User: The target is a GST C-terminal domain-containing protein from Coccinellidae.

Target sequence: MDSETVNYLNNVARFLKVEPGKIITDEDYLLRRTKNNSVTKGFINIILQFLDESQSEYCLKHNINAVINTQIWQWLEYCIVYAAQAKSHQSIHQILKELNAILKLKTYLVSNKLTIADIVLYYILYGLMCNLTPIEKEVYLNVSRWFDNIQQDGRIRQTNKLVNFSCNYIINSVASLHI

Starting minibinder: SWWEESQEIVDAAEEVEEEFEEKYGDNGSPAARREFERTIRGFQLQLKSVADLHRELPKEERRRGRR

Structure prediction before any mutation:
Amino acid sequence: MDSETVNYLNNVARFLKVEPGKIITDEDYLLRRTKNNSVTKGFINIILQFLDESQSEYCLKHNINAVINTQIWQWLEYCIVYAAQAKSHQSIHQILKELNAILKLKTYLVSNKLTIADIVLYYILYGLMCNLTPIEKEVYLNVSRWFDNIQQDGRIRQTNKLVNFSCNYIINSVASLHI
Amino acid sequence: SWWEESQEIVDAAEEVEEEFEEKYGDNGSPAARREFERTIRGFQLQLKSVADLHRELPKEERRRGRR
């Protein structure tokens, strides 16, 4: 069950070019052990630790607005509490409906730029976006647009196949009517 | 919903930032900026508390590292 969550963390570490260490689930714990015998508990804490180690532009300690960090934290909680836990048809479509509404006027989850929140959610949603029908991709047009934009970055996508959104021509027509 | 409740916390954080910017701009003292950042981290802890309450399990079970 939590093996997919370990995979999401490994994907994030690979994107950030950091050593993931040993990430395991011990009953209901997510644990990261590094070479220095340091142990970190929890999905968000592990991601923040990866960011600190990466010294990348995505690190929250750089001179970014502190409210932006709070919004990133909000999205990381959403990722682990809701998005990663959505397994039933009903819960998956509830998540997609909510995300579709939130993304209506947004290019990225936080502000007008790519953040670690977009990258984490991309990895979590990849499997379910692969399984959407063309009609479902049209129903969730804002999620589809957002996901398609994120996946174009080869550093993020890595070895994942591109999810096809070419059947979404109606989405562009609807979006132009809402200007 | 959990998202709507969490958004109220984010909105409060934005209000605090707007008040800080209005009073100090980019020129707040290190002490004033540290106090501002502590306040923002308090909102982050509130976000975690809201997420925990909306999970199906009691808070004490979440201390087993469930995430």
């Amino acid at each position: 069950m939590d093996s997919e969550t370990v995979n999401y963390l490994n994907n994030v570490a690979r994107f950030l070019k950091v050593e993931p260490g040993k990430i395991i689930t011990d009953e209901d714990y997510l644990l990261r052990r590094t070479k220095n015998n340091s142990v970190t508990k929890g999905f968000i804490n592990i991601i923040l630790q990866f960011l600190d180690e990466s010294q990348s532009e995505y690190c929250l300690k750089h001179n970014i607005n502190a409210v932006i960090n709070t919004q990133i934290w909000q999205w990381l909680e959403y990722c682990i509490v809701y998005a990663a836990q959505a397994k039933s048809h009903q819960s998956i479509h509830q998540i997609l409906k909510e995300l579709n509404a939130i993304l209506k006027l947004k290019t990225y989850l936080v502000s007008n730029k790519l953040t670690i929140a977009d990258i984490v959610l991309y990895y979590i949603l990849y499997g379910l976006m692969c399984n959407l029908t063309p009609i479902e991709k049209e129903v969730y047009l804002n999620v589809s647009r957002w996901f398609d934009n994120i996946q174009q970055d080869g550093r993020i996508r890595q070895t994942n196949k591109l999810v096809n959104f070419s059947c979404n021509y109606i989405i562009n027509s609807v979006a132009s009517l809402h200007i | 919903s959990w998202w709507e409740e969490s958004q109220e916390i984010v909105d409060a954080a934005e209000e605090v930032e707007e008040e800080f910017e209005e009073k100090y701009g980019d020129n707040g003292s290190p002490a004033a900026r540290r106090e501002f950042e502590r306040t923002i981290r308090g909102f982050q802890l509130q976000l975690k508390s809201v997420a925990d309450l909306h999970r199906e399990l009691p808070k004490e079970e979440r201390r087993r590292g469930r995430r």

All structures and outcomes here are model predictions, untested by experiment.

Binder A51, in helix 2, rests against target E77. What happens to affinity with A51G?

Reply: Predicted affinity falls, and no reliable binding arrangement emerges. Glycine removes the methyl group that meets E77 and probably loosens the helix. The starting design remains the parent.

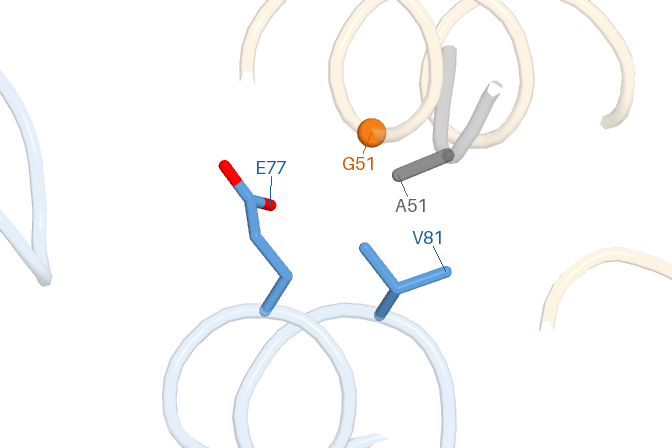
Binder swap A51G near target E77 and V81, with the old side chain gray, the new one orange and target residues blue. Throughout, dashed lines are the polar contacts of just the one model drawn; some don't hold up in repeat predictions, and the text doesn't count them.

User: Binder E17, in helix 1, hydrogen-bonds to target N65 and touches V67. What is the expected effect of E17K?

Reply: It is expected to diminish binding and is dropped. The placement becomes uncertain. Lysine reverses the charge and cannot accept a hydrogen bond, which may matter beside N65.

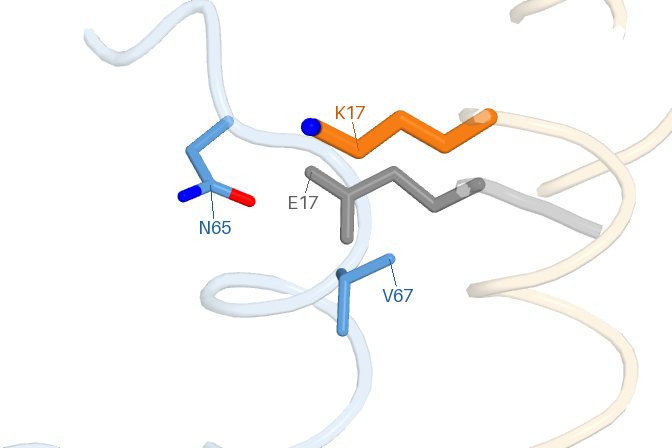
E17K with target N65 and V67.

User: Binder G65, near the end of helix 2, has no lasting target contact. Does G65S improve recognition?

Reply: No, predicted recognition worsens, so glycine stays. The variant has no dependable pose, and the contacts don't explain why.

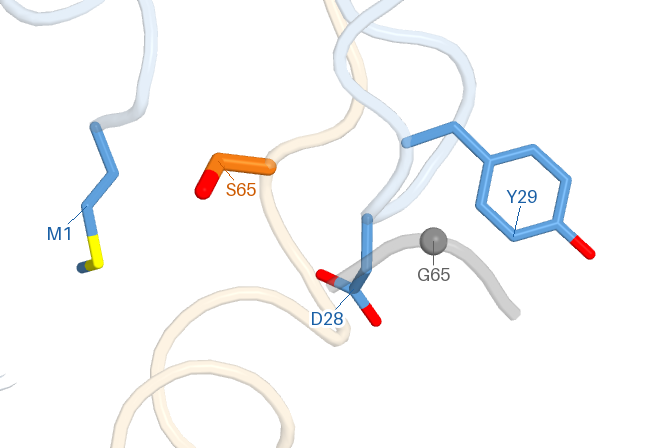
G65S overlaid on the parent's pose, with target M1, D28 and Y29.

User: Binder A13, in helix 1, just grazes target V67 and T70. Will A13G let the binder engage more strongly?

Reply: No, less strongly in the prediction, with no clear docking position. Alanine is kept. With so little contact to lose, glycine's flexibility within a helix is a plausible cause.

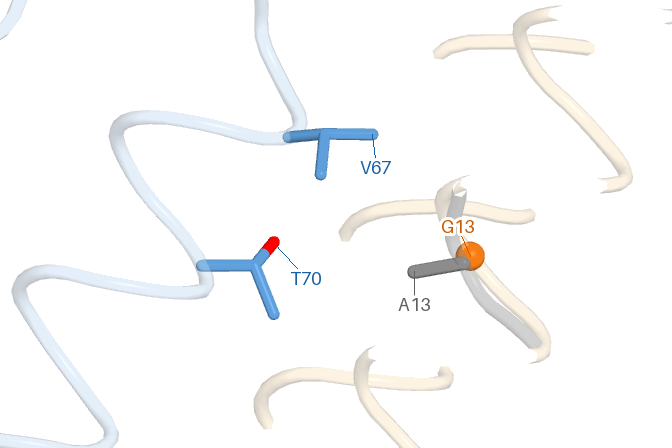
A13G with target V67 and T70.

User: Binder F36, in helix 2, lies against target A66. Identify the impact of F36V on binding strength.

Reply: Computed binding strength is about the same, and the parent stands. Valine loses steady contact with the target, while binder W2 reaches target Q74 and binder R55 forms a salt bridge with target E77. Either the ring contributes little or those gains offset its loss.

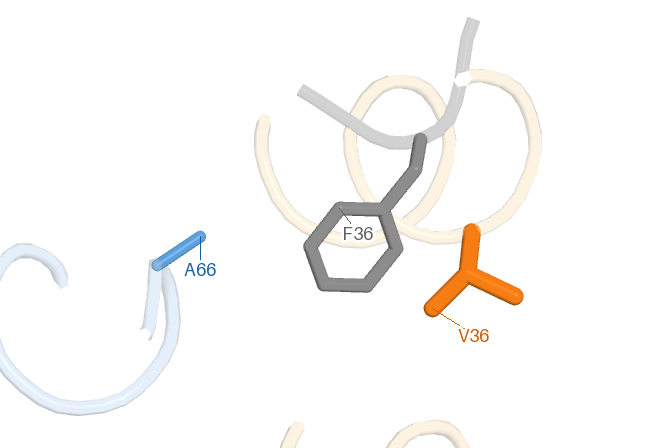
F36V with target A66.

User: Binder Q44, in helix 2, packs against target T70 and W73 and hydrogen-bonds to T70. Is the Q44H variant a stronger binder?

Reply: Yes, it is predicted to be far stronger and becomes the parent. Histidine keeps those contacts, adding packing against target N69 and a backbone hydrogen bond with W73. Binder W2, A13 and H54 also settle against target Q74, T70 and Y82, respectively. A flat, polar ring probably suits this spot by offering a firm packing surface while still hydrogen-bonding.

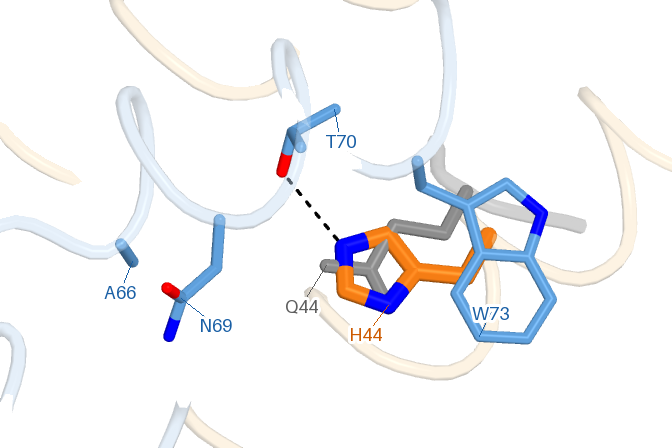
Q44H with target A66, N69, T70 and W73.

User: In this parent, binder E17 leans on target N65 and V67. What happens to affinity with E17R?

Reply: Predicted affinity falls sharply, with no trustworthy pose, and the swap is discarded. As with lysine, a long, positive side chain seems poorly suited here.

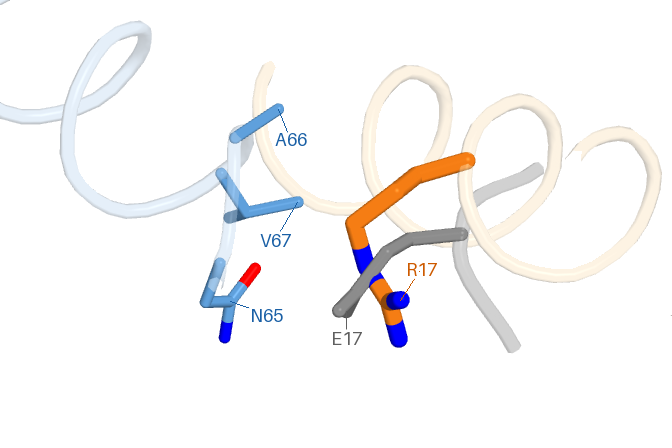
E17R with target N65, A66 and V67.

User: Binder R62, in helix 2, makes no regular contact with the target. What should R62L do to binding?

Reply: It is expected to have essentially no effect, and the parent is unchanged. Leucine finds no steady partner either, suggesting this position lies outside the interface.

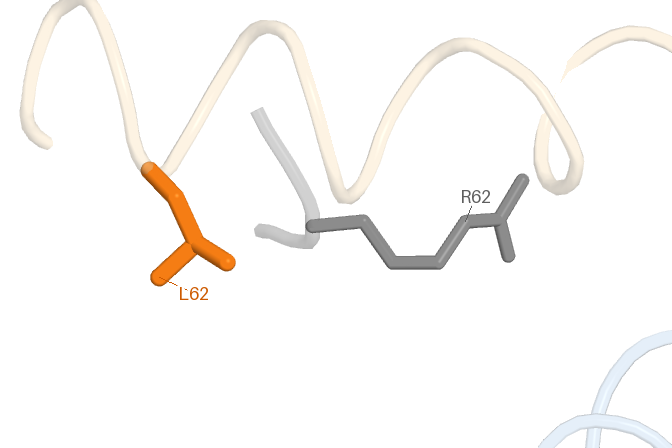
R62L with the parent overlaid on the variant's pose and no target residue close enough to draw.

User: Back at binder E17, against target N65 and V67, does E17M improve recognition?

Reply: No, modelled recognition is far worse, so glutamate stays. Methionine touches target N65, A66 and V67, but binder H54 loses target Y82. Positive charge cannot be the whole problem at position 17. Methionine, lysine and arginine all lack a side-chain oxygen to accept hydrogen bonds, which may be their shared weakness.

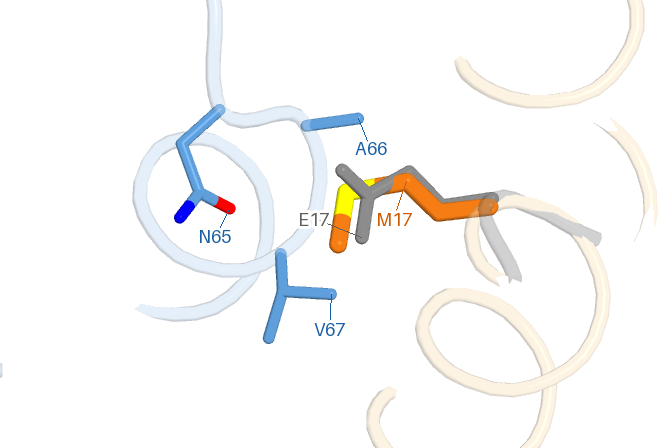
E17M with target N65, A66 and V67.

User: Binder E14, in helix 1, sits against target V67. Will E14W make the binder engage more strongly?

Reply: No, far less strongly by prediction, and it is set aside. Tryptophan touches target N65 as well as V67, but binder H44 loses target N69. The bulky ring may disturb how the helices sit, and it also removes a negative charge.

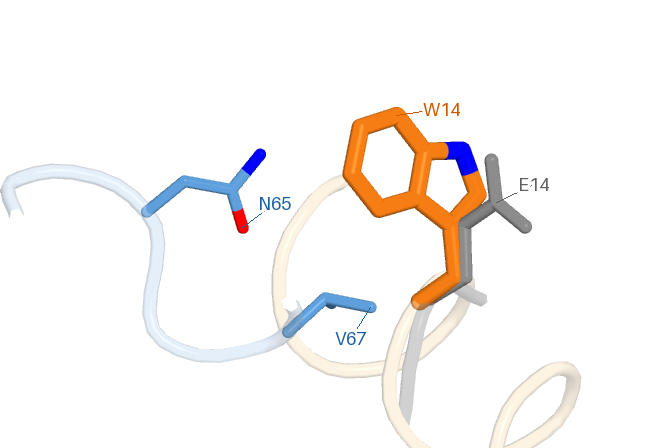
E14W with target N65 and V67.

User: Binder S6, in helix 1, touches and hydrogen-bonds to target Q74. Binder R55, in helix 2, only brushes target V81. How do S6Q and R55Q together affect binding strength?

Reply: Predicted binding strength decreases greatly, no convincing pose appears, and neither swap is kept. Glutamine might be too long at position 6, or the charge at 55 might be missed, but their effects cannot be separated.

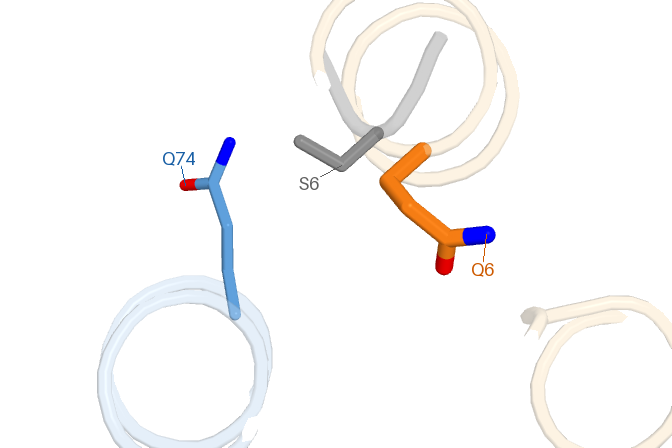
S6Q, from the paired variant overlaid on the parent's pose, with target Q74.

User: Binder V10, in helix 1, nestles against target Q71 and Q74, while binder L57, in helix 2, has no consistent target contact. Is the variant with V10L and L57R a stronger binder?

Reply: No, it is predicted to be much weaker, with its placement unresolved, so both are dropped. Leucine could crowd the target's glutamines, or arginine could unsettle the binder's fold. Neither can be blamed alone.

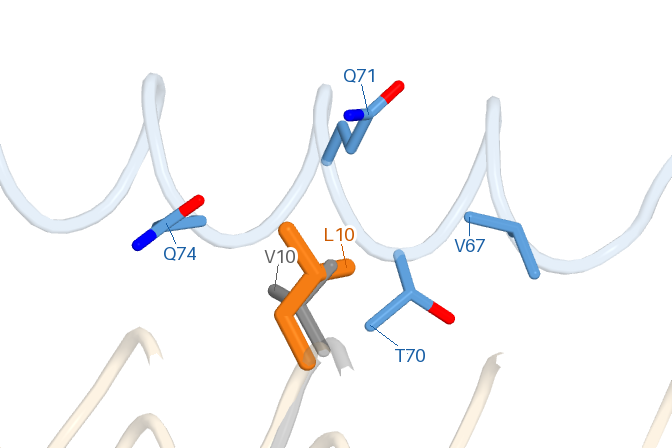
V10L with target V67, T70, Q71 and Q74.

User: Binder I40, in helix 2, contacts target A66. What does I40F do to affinity?

Reply: Predicted affinity rises, making this the new parent. Phenylalanine covers target V67 as well as A66, and binder H44 trades its backbone hydrogen bond with target W73 for another kind with the same residue. The broader ring probably buries more of this small hydrophobic patch.

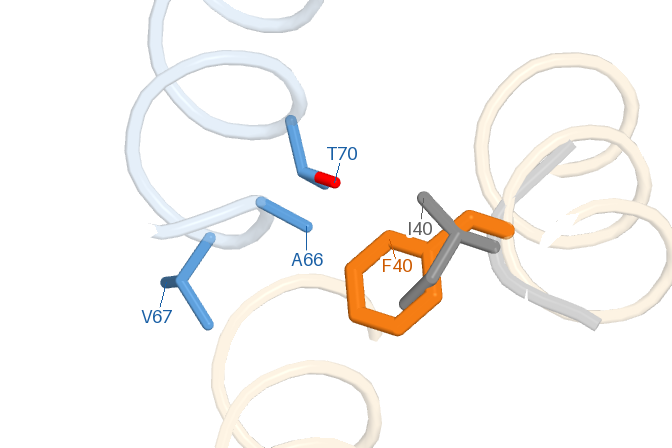
I40F with target A66, V67 and T70.

User: Binder S6 still touches and hydrogen-bonds to target Q74, and binder E17 now rests only on target V67. What is the expected effect of S6T with E17Q?

Reply: The pair is expected to enhance binding, and both swaps carry forward. Threonine preserves serine's contacts. Glutamine stays against V67 and hydrogen-bonds to target N65 and the backbone of A66 and V67. Binder L47 gains target T70, while binder W2 loses its packing on target Q74 and binder Q7 its hydrogen bond there.

Glutamine keeps an accepting oxygen and adds a donor, which plausibly suits this polar edge. Still, neither swap can be credited alone.

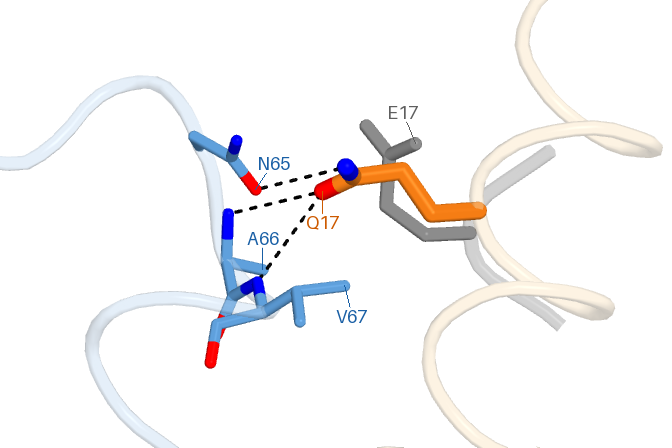
E17Q with target N65, A66 and V67.

User: Binder R55 now forms a salt bridge with target E77. Does R55T improve recognition?

Reply: No, predicted recognition worsens, and arginine stays. Threonine holds no steady contact and the binder shifts. Its W2 regains target Q74, but its L47 and H54 lose target T70 and Y82. A long, positive side chain probably helps anchor this end, consistent with the earlier variant containing R55Q.

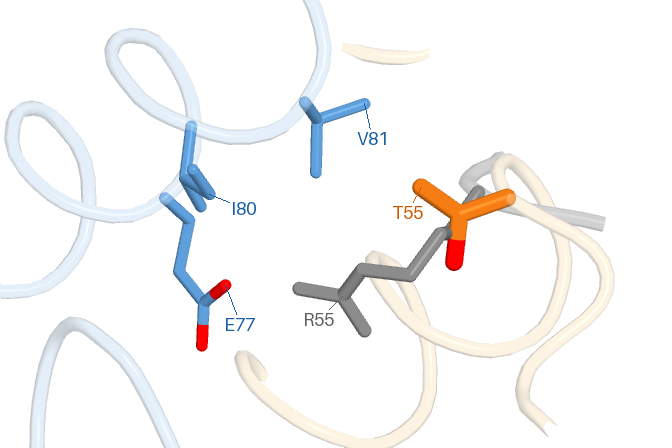
R55T with target E77, I80 and V81.

User: Which design comes out best overall?

Reply: The one carrying S6T, E17Q, I40F and Q44H. It is predicted to bind far better than the start, with a confidently modelled interface.

Final sequence: SWWEETQEIVDAAEEVQEEFEEKYGDNGSPAARREFERTFRGFHLQLKSVADLHRELPKEERRRGRR

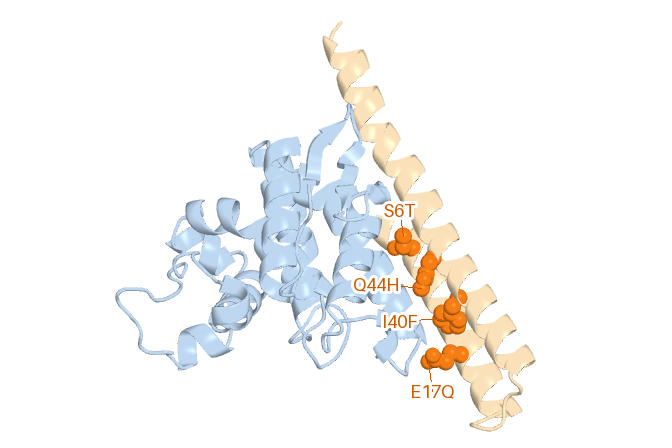
The whole final complex, with the target pale blue, the binder pale orange and side chains that differ from the start as orange spheres.

User: What does this target want from a binder?

Reply: The predictions favor two helices lying along the target's stretch from N65 to Y82. In binder helix 1, W2 covers target E77, Y78 and Y82, and W3 covers target Q74, W75, Y78 and I102, though neither tryptophan is varied. Favored as a pair are a small hydroxyl side chain at binder position 6, for target Q74, and an amide at 17, for target N65 and the neighboring backbone. Binder V10 and E14 fill in against target Q71 and V67.

In helix 2, the predictions favor an aromatic ring at 40 over target A66 and V67, arginine at 55 for target E77, and above all histidine at 44 against target N69, T70 and W73. Binder L47 adds packing, binder H54 hydrogen-bonds to target Y82, and binder K59 pairs with target D28. Binder positions 36 and 62 tolerate the swaps tried.

They disfavor glycine at binder positions 13 and 51, tryptophan at 14, lysine, arginine or methionine at 17, threonine at 55 and serine at 65, along with the pairs S6Q with R55Q and V10L with L57R.